# Designing a minibinder against ribosomal protein bL9

How does a small helical protein grip a surface where greasy side chains lie among lysines, arginines and exposed backbone? Covering nonpolar groups is favorable, but every polar group stripped of water needs a new partner. Our target, bacterial large ribosomal subunit protein bL9, poses this problem.

The target sequence: MANMQVILLEALQGVGKIGDTVRVKGGFARNFLLPRGKALVATKSNTEKFNAQKAELEAKSAAAKSAAEKKAAELEGVKLELSRFASETGQLYGSVKAKDLVSELSAKGIKVSASEILIANPLKEVGETSIRVALHPEVIITVPVTITRQSA

The starting binder, 90 residues long: DEEREILELLESIDPEQEIIINQFAAAWYENDDEEAVIEFFVNRIENSGDEDRRRYRNAAAIVYYIFFADEDEESDEFEEEVYRFLEEEQ

This is the structural model for those sequences.
């Protein structure tokens, strides 16, 4: 495996937190993490550079995480209810998409982008399920969703 | 030629695209199985709205072709599915 060790300059979901030294695919590092300032090659010199910038980077990271946690608190206790046309067996004629959930959250005064909504399984039937909202790599919450059959 | 086009996408990534790319890249580190990664990509694309579908397809292509491609580990099935996602945009 062509892997590279890097020091993370920001939290990356599934990979690590700011300041972590992690092994990543070389192509990921060379084409995305390094050019975009998301990581440094894990050398002694770059470890010293990270340590010199540590307080500022951690403050930015903490601010971003704190903002996400504040927004997550707005979602606490929120339950989404949608009414859709469905067959007699409960199958929706179309699936509920992320933008539909964005609209429902917006109606409750909560702004979330469609890219932050993670739907593990297509929402194609009536019933109770859940989705995840990824507000930050370290702040991911579960929101219950109930889909009821809309009467004609 | 497709690789050149995909590399050009890297130069114009906006913040929303970056979020999606990070999520797709995370799938490789959260899953040890290429089939699980493909399923993850497909589910995200299918659950997106029509207006965001291009962003999700572009993210899949970037992650597969640029980030994680190895000459000796390339899969015909995975490559074909990513290629089809790109073709549907046109």

All structures and outcomes here come from computational assessment of the interface, not from experiment. Each candidate makes substitutions in the parent sequence, meaning the best binder so far.

## 1. Positions 18, 47, 68 and 73

What happens if we change glutamate 18 to tyrosine, asparagine 47 to aspartate, phenylalanine 68 to tryptophan and glutamate 73 to alanine? Glu18 forms salt bridges with target Arg36 and Lys38, Asn47 hydrogen-bonds to target Ala98 and Ile119, Phe68 lies against target Lys25 and Phe28, and Glu73 grazes target Met1.

Prediction: Binding is greatly reduced, and no reliable complex emerges. Losing the salt bridges may contribute, but the substitutions cannot be separated.

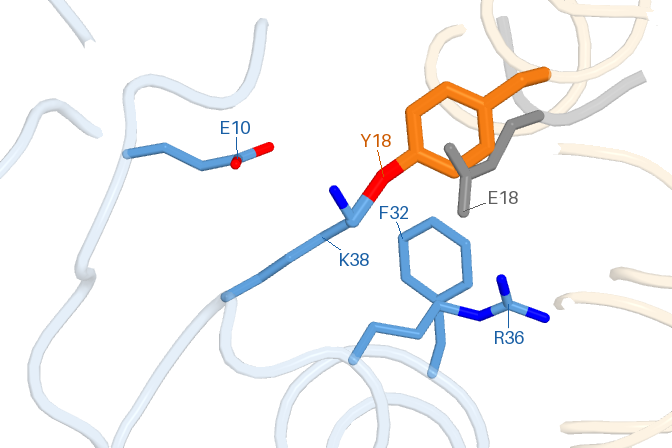
Glutamate 18 to tyrosine, with the old side chain gray, the new one orange, and target residues including Phe32, Arg36 and Lys38 blue. Throughout, dashed lines are the polar contacts of just the one model drawn; the text counts only contacts that most of the models share.

## 2. Positions 22, 44, 68 and 73

What about asparagine 22 to phenylalanine, arginine 44 to leucine, phenylalanine 68 to tyrosine and glutamate 73 to glutamine? Asn22 rests on target Phe32 and Phe68 on target Lys25 and Phe28, while Arg44 and Glu73 make only glancing contact.

Prediction: This candidate is expected to bind worse. Its placement is uncertain, so contacts cannot tell us why.

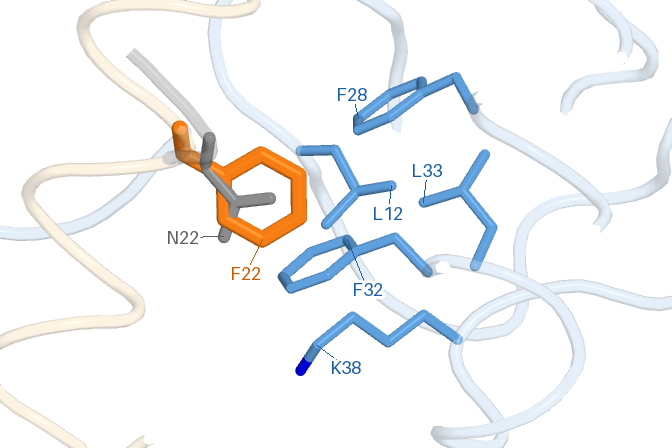
Asparagine 22 to phenylalanine, near target Leu12, Phe32 and Lys38.

## 3. Position 67

Binder Phe67, in helix 4, sits against target Phe28, Asn31 and Phe32. What follows from changing phenylalanine 67 to aspartate?

Prediction: The substitution is computed to be strongly deleterious, leaving no dependable binding arrangement. A carboxylate probably cannot replace a ring here, since it is costly to bury against aromatic side chains.

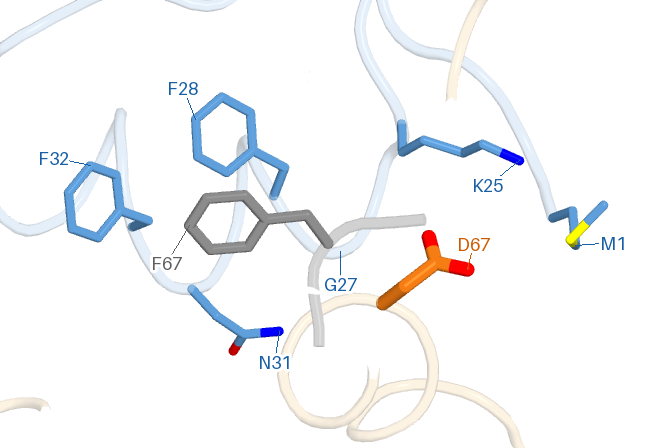
Phenylalanine 67 to aspartate, near target Phe28, Asn31 and Phe32.

## 4. Positions 16 and 29

In binder helix 2, Glu16 hydrogen-bonds to target Ser115, while Tyr29 touches target Val15, Val24 and Phe28 and bonds to the backbone of target Lys25. How do glutamate 16 to leucine and tyrosine 29 to methionine fare?

Prediction: The pair ranks far worse, with no convincing placement. Neither new side chain can reproduce the old hydrogen bonds, which may explain the loss.

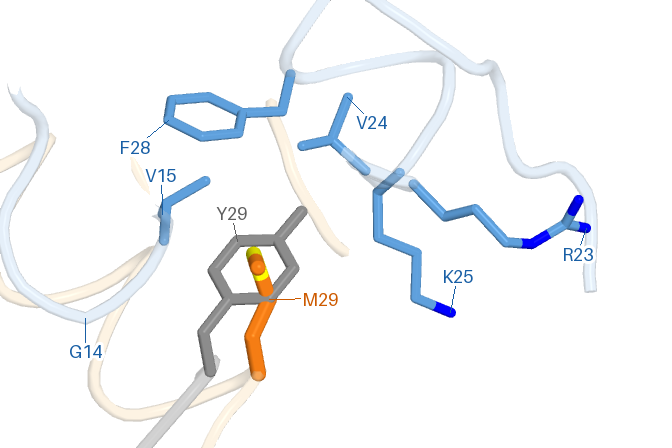
Tyrosine 29 to methionine, overlaid on the parent's pose, near target Val15, Val24, Lys25 and Phe28.

## 5. Position 47

Asn47, in binder helix 3, pairs backbone to backbone with target Ala98, and touches target Ile119 while bonding to its backbone. What does asparagine 47 to serine do?

Prediction: Computed binding is improved, and this becomes the parent sequence. Serine gives up the hydrogen bond to Ile119 but keeps the other contacts. Binder Glu46 gains a salt bridge with target Lys124, and binder Asp70 meets target Met1. The smaller side chain may let its neighbor settle closer to the target.

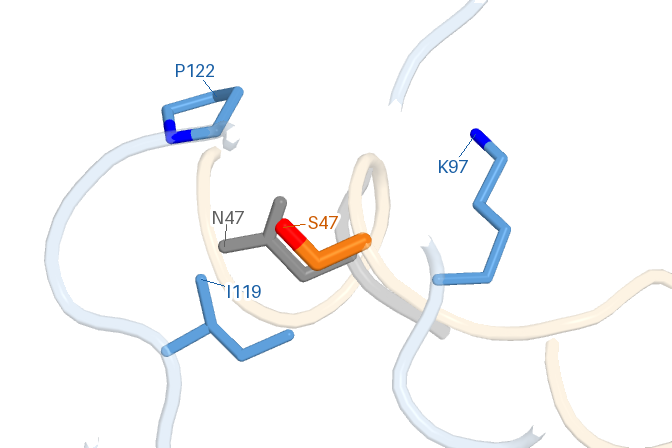
Asparagine 47 to serine, near target Lys97, Ile119 and Pro122.

## 6. Positions 26 and 66

Binder Ala26 touches target Gln13, and binder Ile66 touches target Asn31. What should we expect from alanine 26 to glycine with isoleucine 66 to leucine?

Prediction: The candidate ranks better, and both substitutions carry forward. Leu66 spreads across target Gly27, Phe28 and Asn31, while Gly26 only skims the surface. Binder Glu18 picks up a salt bridge to target Arg36, although binder Tyr29, Glu30 and Asp70 lose some contact. Leucine's different branching may fit better, but glycine could also contribute.

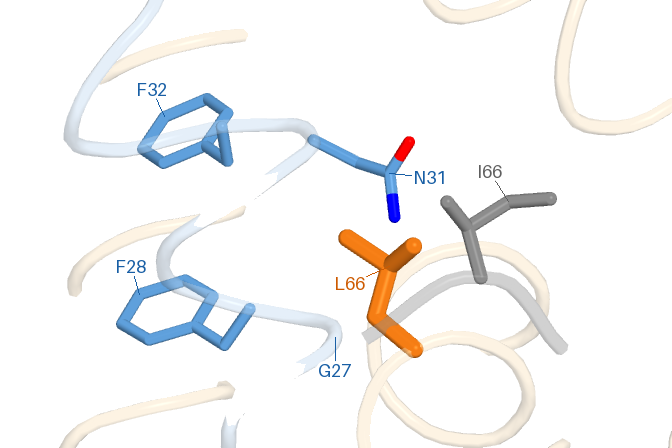
Isoleucine 66 to leucine, near target Gly27, Phe28, Asn31 and Phe32.

## 7. Position 47

Binder Ser47 contacts target Ala98 and Ile119. In this background, what comes of changing serine 47 to asparagine?

Prediction: Modelled binding is reduced. Asparagine keeps those contacts, but binder Glu46 loses target Pro122 and Lys124. This mirrors candidate 5 and suggests that position 47 acts through its neighbor.

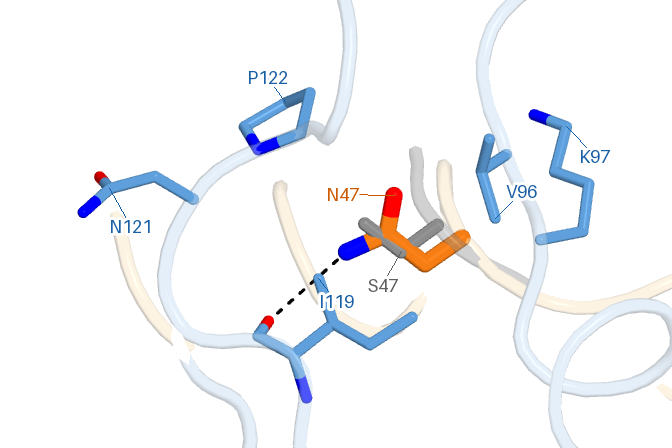
Serine 47 to asparagine, near target Lys97, Ile119 and Pro122.

## 8. Positions 13, 18, 43 and 47

What if we combine isoleucine 13 to threonine, glutamate 18 to aspartate, asparagine 43 to leucine and serine 47 to aspartate? Ile13 and Glu18 meet target Phe32 and Arg36, with Glu18 also reaching target Lys38. Asn43 and Ser47 bond to the target backbone at Ala120 and Ala98, respectively.

Prediction: The combination is expected to bind far worse. Thr13 disengages, the shorter Asp18 misses Lys38, and the backbone bonds at 43 and 47 disappear. Binder Arg44 gains a bond to target Ile117, apparently too little to offset such widespread losses.

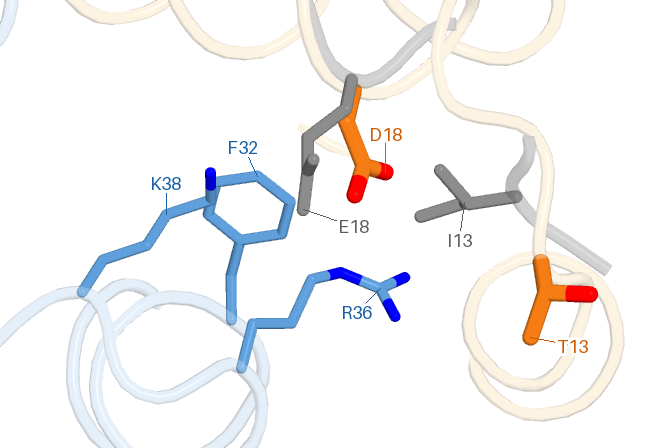
Glutamate 18 to aspartate and isoleucine 13 to threonine, near target Phe32, Arg36 and Lys38.

## 9. Position 48

Ser48, in a binder loop, brushes target Lys97. How does serine 48 to alanine compare?

Prediction: Computed binding is essentially unchanged, and the parent sequence stays. Alanine brushes the same lysine, so the hydroxyl probably contributes little.

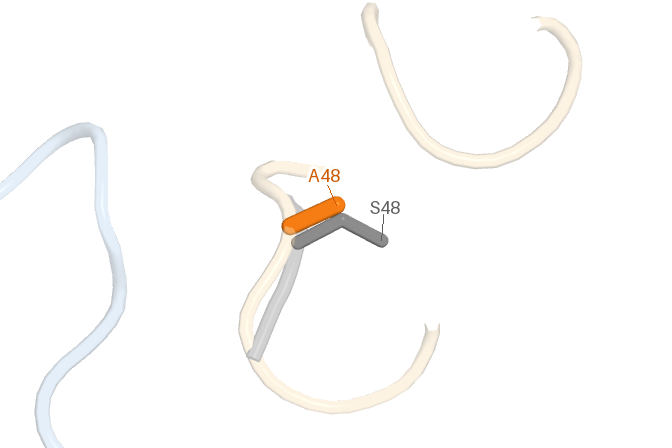
Serine 48 to alanine, with no target residue close enough to draw.

## 10. Positions 10, 13, 18 and 46

Binder Leu10, Ile13 and Glu18 gather around target Phe32 and Arg36, while binder Glu46 pairs with target Lys124. Where do leucine 10 to serine, isoleucine 13 to methionine, glutamate 18 to valine and glutamate 46 to valine take us?

Prediction: This candidate ranks far worse and cannot be placed reliably. Removing acidic partners from separate basic patches is a plausible cause.

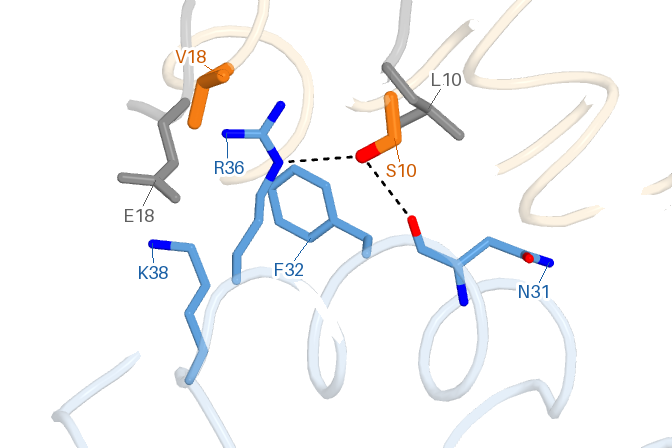
Glutamate 18 to valine and leucine 10 to serine, near target Asn31, Phe32, Arg36 and Lys38.

## 11. Positions 47 and 53

Binder Ser47 meets target Ala98 and Ile119, and binder Arg53 sits near the like-charged target Lys97. What is the effect of serine 47 to leucine with arginine 53 to tryptophan?

Prediction: Together they are computed to be strongly deleterious. Leu47 adds contact with target Pro122, but binder Glu46 loses both that proline and target Lys124, and Trp53 finds no lasting partner. Despite gains elsewhere, bulk at 47 may again displace Glu46, though tryptophan may share the blame.

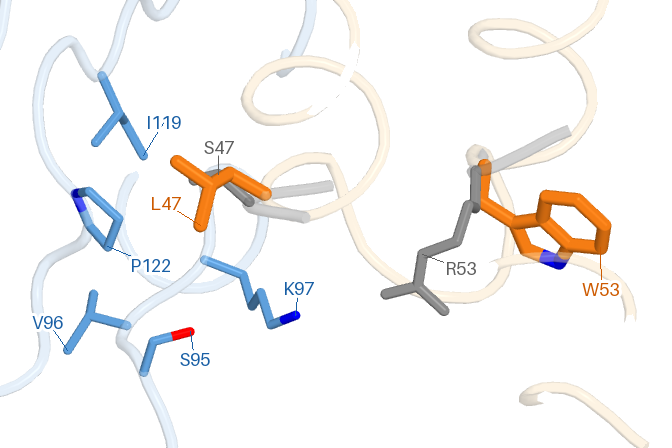
Serine 47 to leucine and arginine 53 to tryptophan, near target Lys97, Ile119 and Pro122.

## 12. Positions 7, 18, 22 and 71

How about leucine 7 to tyrosine, glutamate 18 to glutamine, asparagine 22 to alanine and glutamate 71 to tryptophan? Leu7 grazes target Asn31 and Asn22 touches target Phe32. Glu18 pairs with target Arg36 and Lys38, and Glu71 with target Lys25.

Prediction: Expected binding falls sharply, with no well-defined complex. Lost charge pairing could be responsible, though no substitution is isolated.

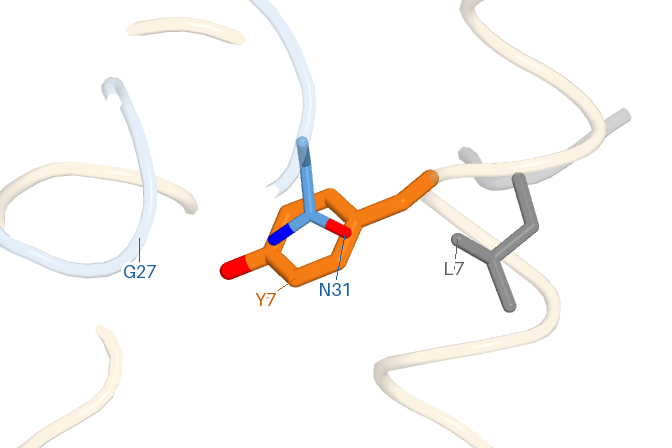
Leucine 7 to tyrosine, overlaid on the parent's pose, near target Gly27 and Asn31.

## 13. Positions 19, 23, 30 and 53

What results from isoleucine 19 to leucine, glutamine 23 to methionine, glutamate 30 to leucine and arginine 53 to tyrosine? Ile19 skims target Ser115, whose backbone bonds to Gln23. Glu30 touches target Gly14, and Arg53 neighbors target Lys97.

Prediction: The candidate is expected to bind far worse, and its position is unresolved. Methionine lacks glutamine's hydrogen-bonding amide, which is one possible reason.

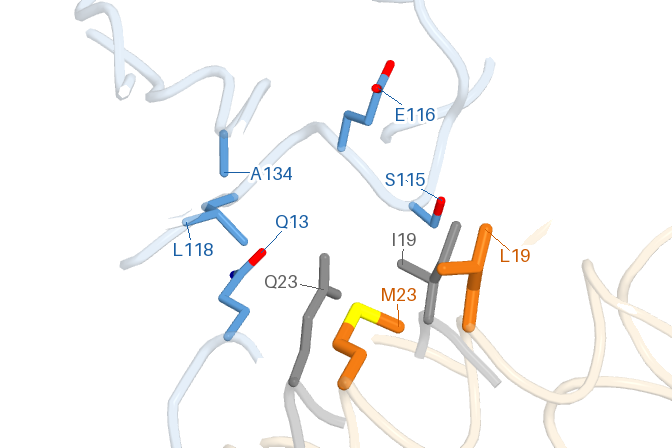
Glutamine 23 to methionine and isoleucine 19 to leucine, near target Ser115, Glu116 and Leu118.

## 14. Position 66

Binder Leu66 covers target Gly27, Phe28 and Asn31. How does this patch respond to changing leucine 66 to histidine?

Prediction: Modelled binding is greatly reduced. His66 bonds to Asn31 through its backbone but loses leucine's packing, and binder Phe67 shifts its contacts from target Lys25 to Asn31 and Phe32. A flat, polar ring seems to suit this spot less than an aliphatic chain.

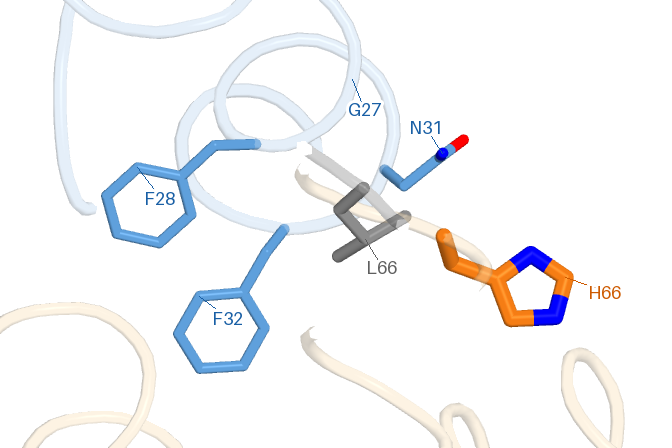
Leucine 66 to histidine, near target Gly27, Phe28, Asn31 and Phe32.

## 15. Positions 16, 19, 22 and 49

What do we get from glutamate 16 to aspartate, isoleucine 19 to arginine, asparagine 22 to leucine and glycine 49 to serine? Glu16 bonds to target Ser115, which Ile19 hardly reaches. Asn22 touches target Phe32, and Gly49 has no consistent partner.

Prediction: The set is computed to be beneficial and enters the parent sequence. Asp16 keeps its bond, Arg19 hydrogen-bonds to target Ser113 and Ser115, Leu22 nestles against target Leu12, Phe32 and Lys38, and Ser49 meets target Lys99. These gains probably outweigh the packing lost by binder Ile13 and Glu18, but no single substitution can claim the credit.

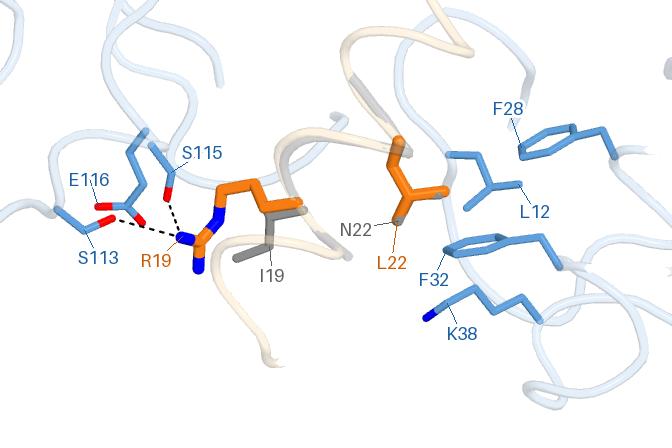
Asparagine 22 to leucine and isoleucine 19 to arginine, near target Leu12, Phe32, Ser113 and Ser115.

## 16. Positions 44 and 53

Binder Arg44 lightly touches the target loop around Ile117, and binder Arg53 remains near target Lys97. How do arginine 44 to lysine and arginine 53 to tyrosine fare?

Prediction: The pair ranks worse. Lys44 bonds to the Ile117 backbone, Tyr53 has no stable contact, and target Ser113 trades its bond with binder Arg19 for one with binder Asp16. These contacts do not clearly explain the decline.

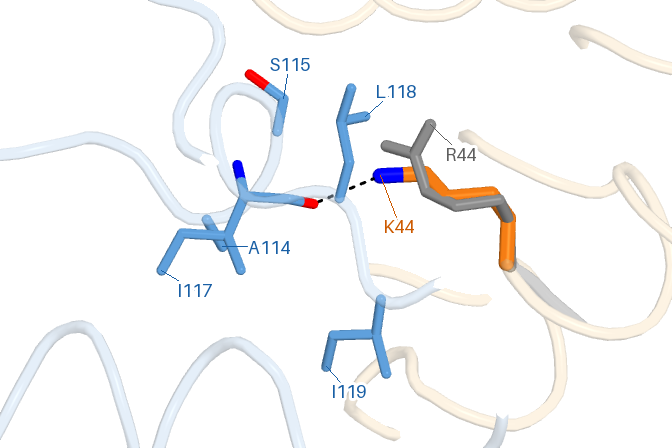
Arginine 44 to lysine, near target Ser115, Ile117 and Leu118.

## What this target wants

Candidate 15 is the best overall and is predicted to bind far better than the start. It carries Asp16, Arg19, Leu22, Gly26, Ser47, Ser49 and Leu66.

Its sequence: DEEREILELLESIDPDQERIILQFAGAWYENDDEEAVIEFFVNRIESSSDEDRRRYRNAAAIVYYLFFADEDEESDEFEEEVYRFLEEEQ

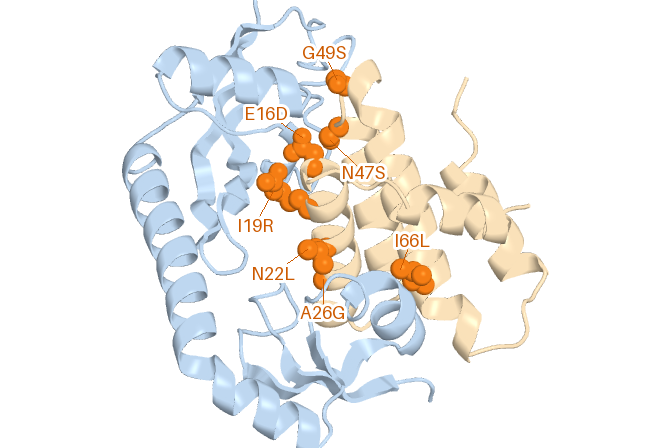
The final complex, with the target pale blue, the binder pale orange and side chains that differ from the start as orange spheres.

The predictions favor nonpolar cover over target Phe28 and Phe32, supplied by binder Ile21, Leu22, Ala25, Tyr29, Leu66 and Phe67. Single substitutions warn clearly against aspartate at 67 and histidine at 66.

They also favor acidic partners for the target's basic residues: binder Glu18 for Lys38, Glu46 for Lys124, Asp70 for Arg30 and Glu71 for Lys25. Every candidate replacing Glu18 ranks far worse, although each carries other substitutions. Charge is no simple rule, however: no candidate with an aromatic residue in place of binder Arg53 ranks better, despite removing a like charge beside target Lys97.

Around target Ser115 and the loop that follows, the favored design offers hydrogen-bonding side chains at binder positions 16, 19, 23 and 43. At binder position 47, the predictions prefer a small serine to anything larger that was tried, apparently because it leaves Glu46 room to reach its partners.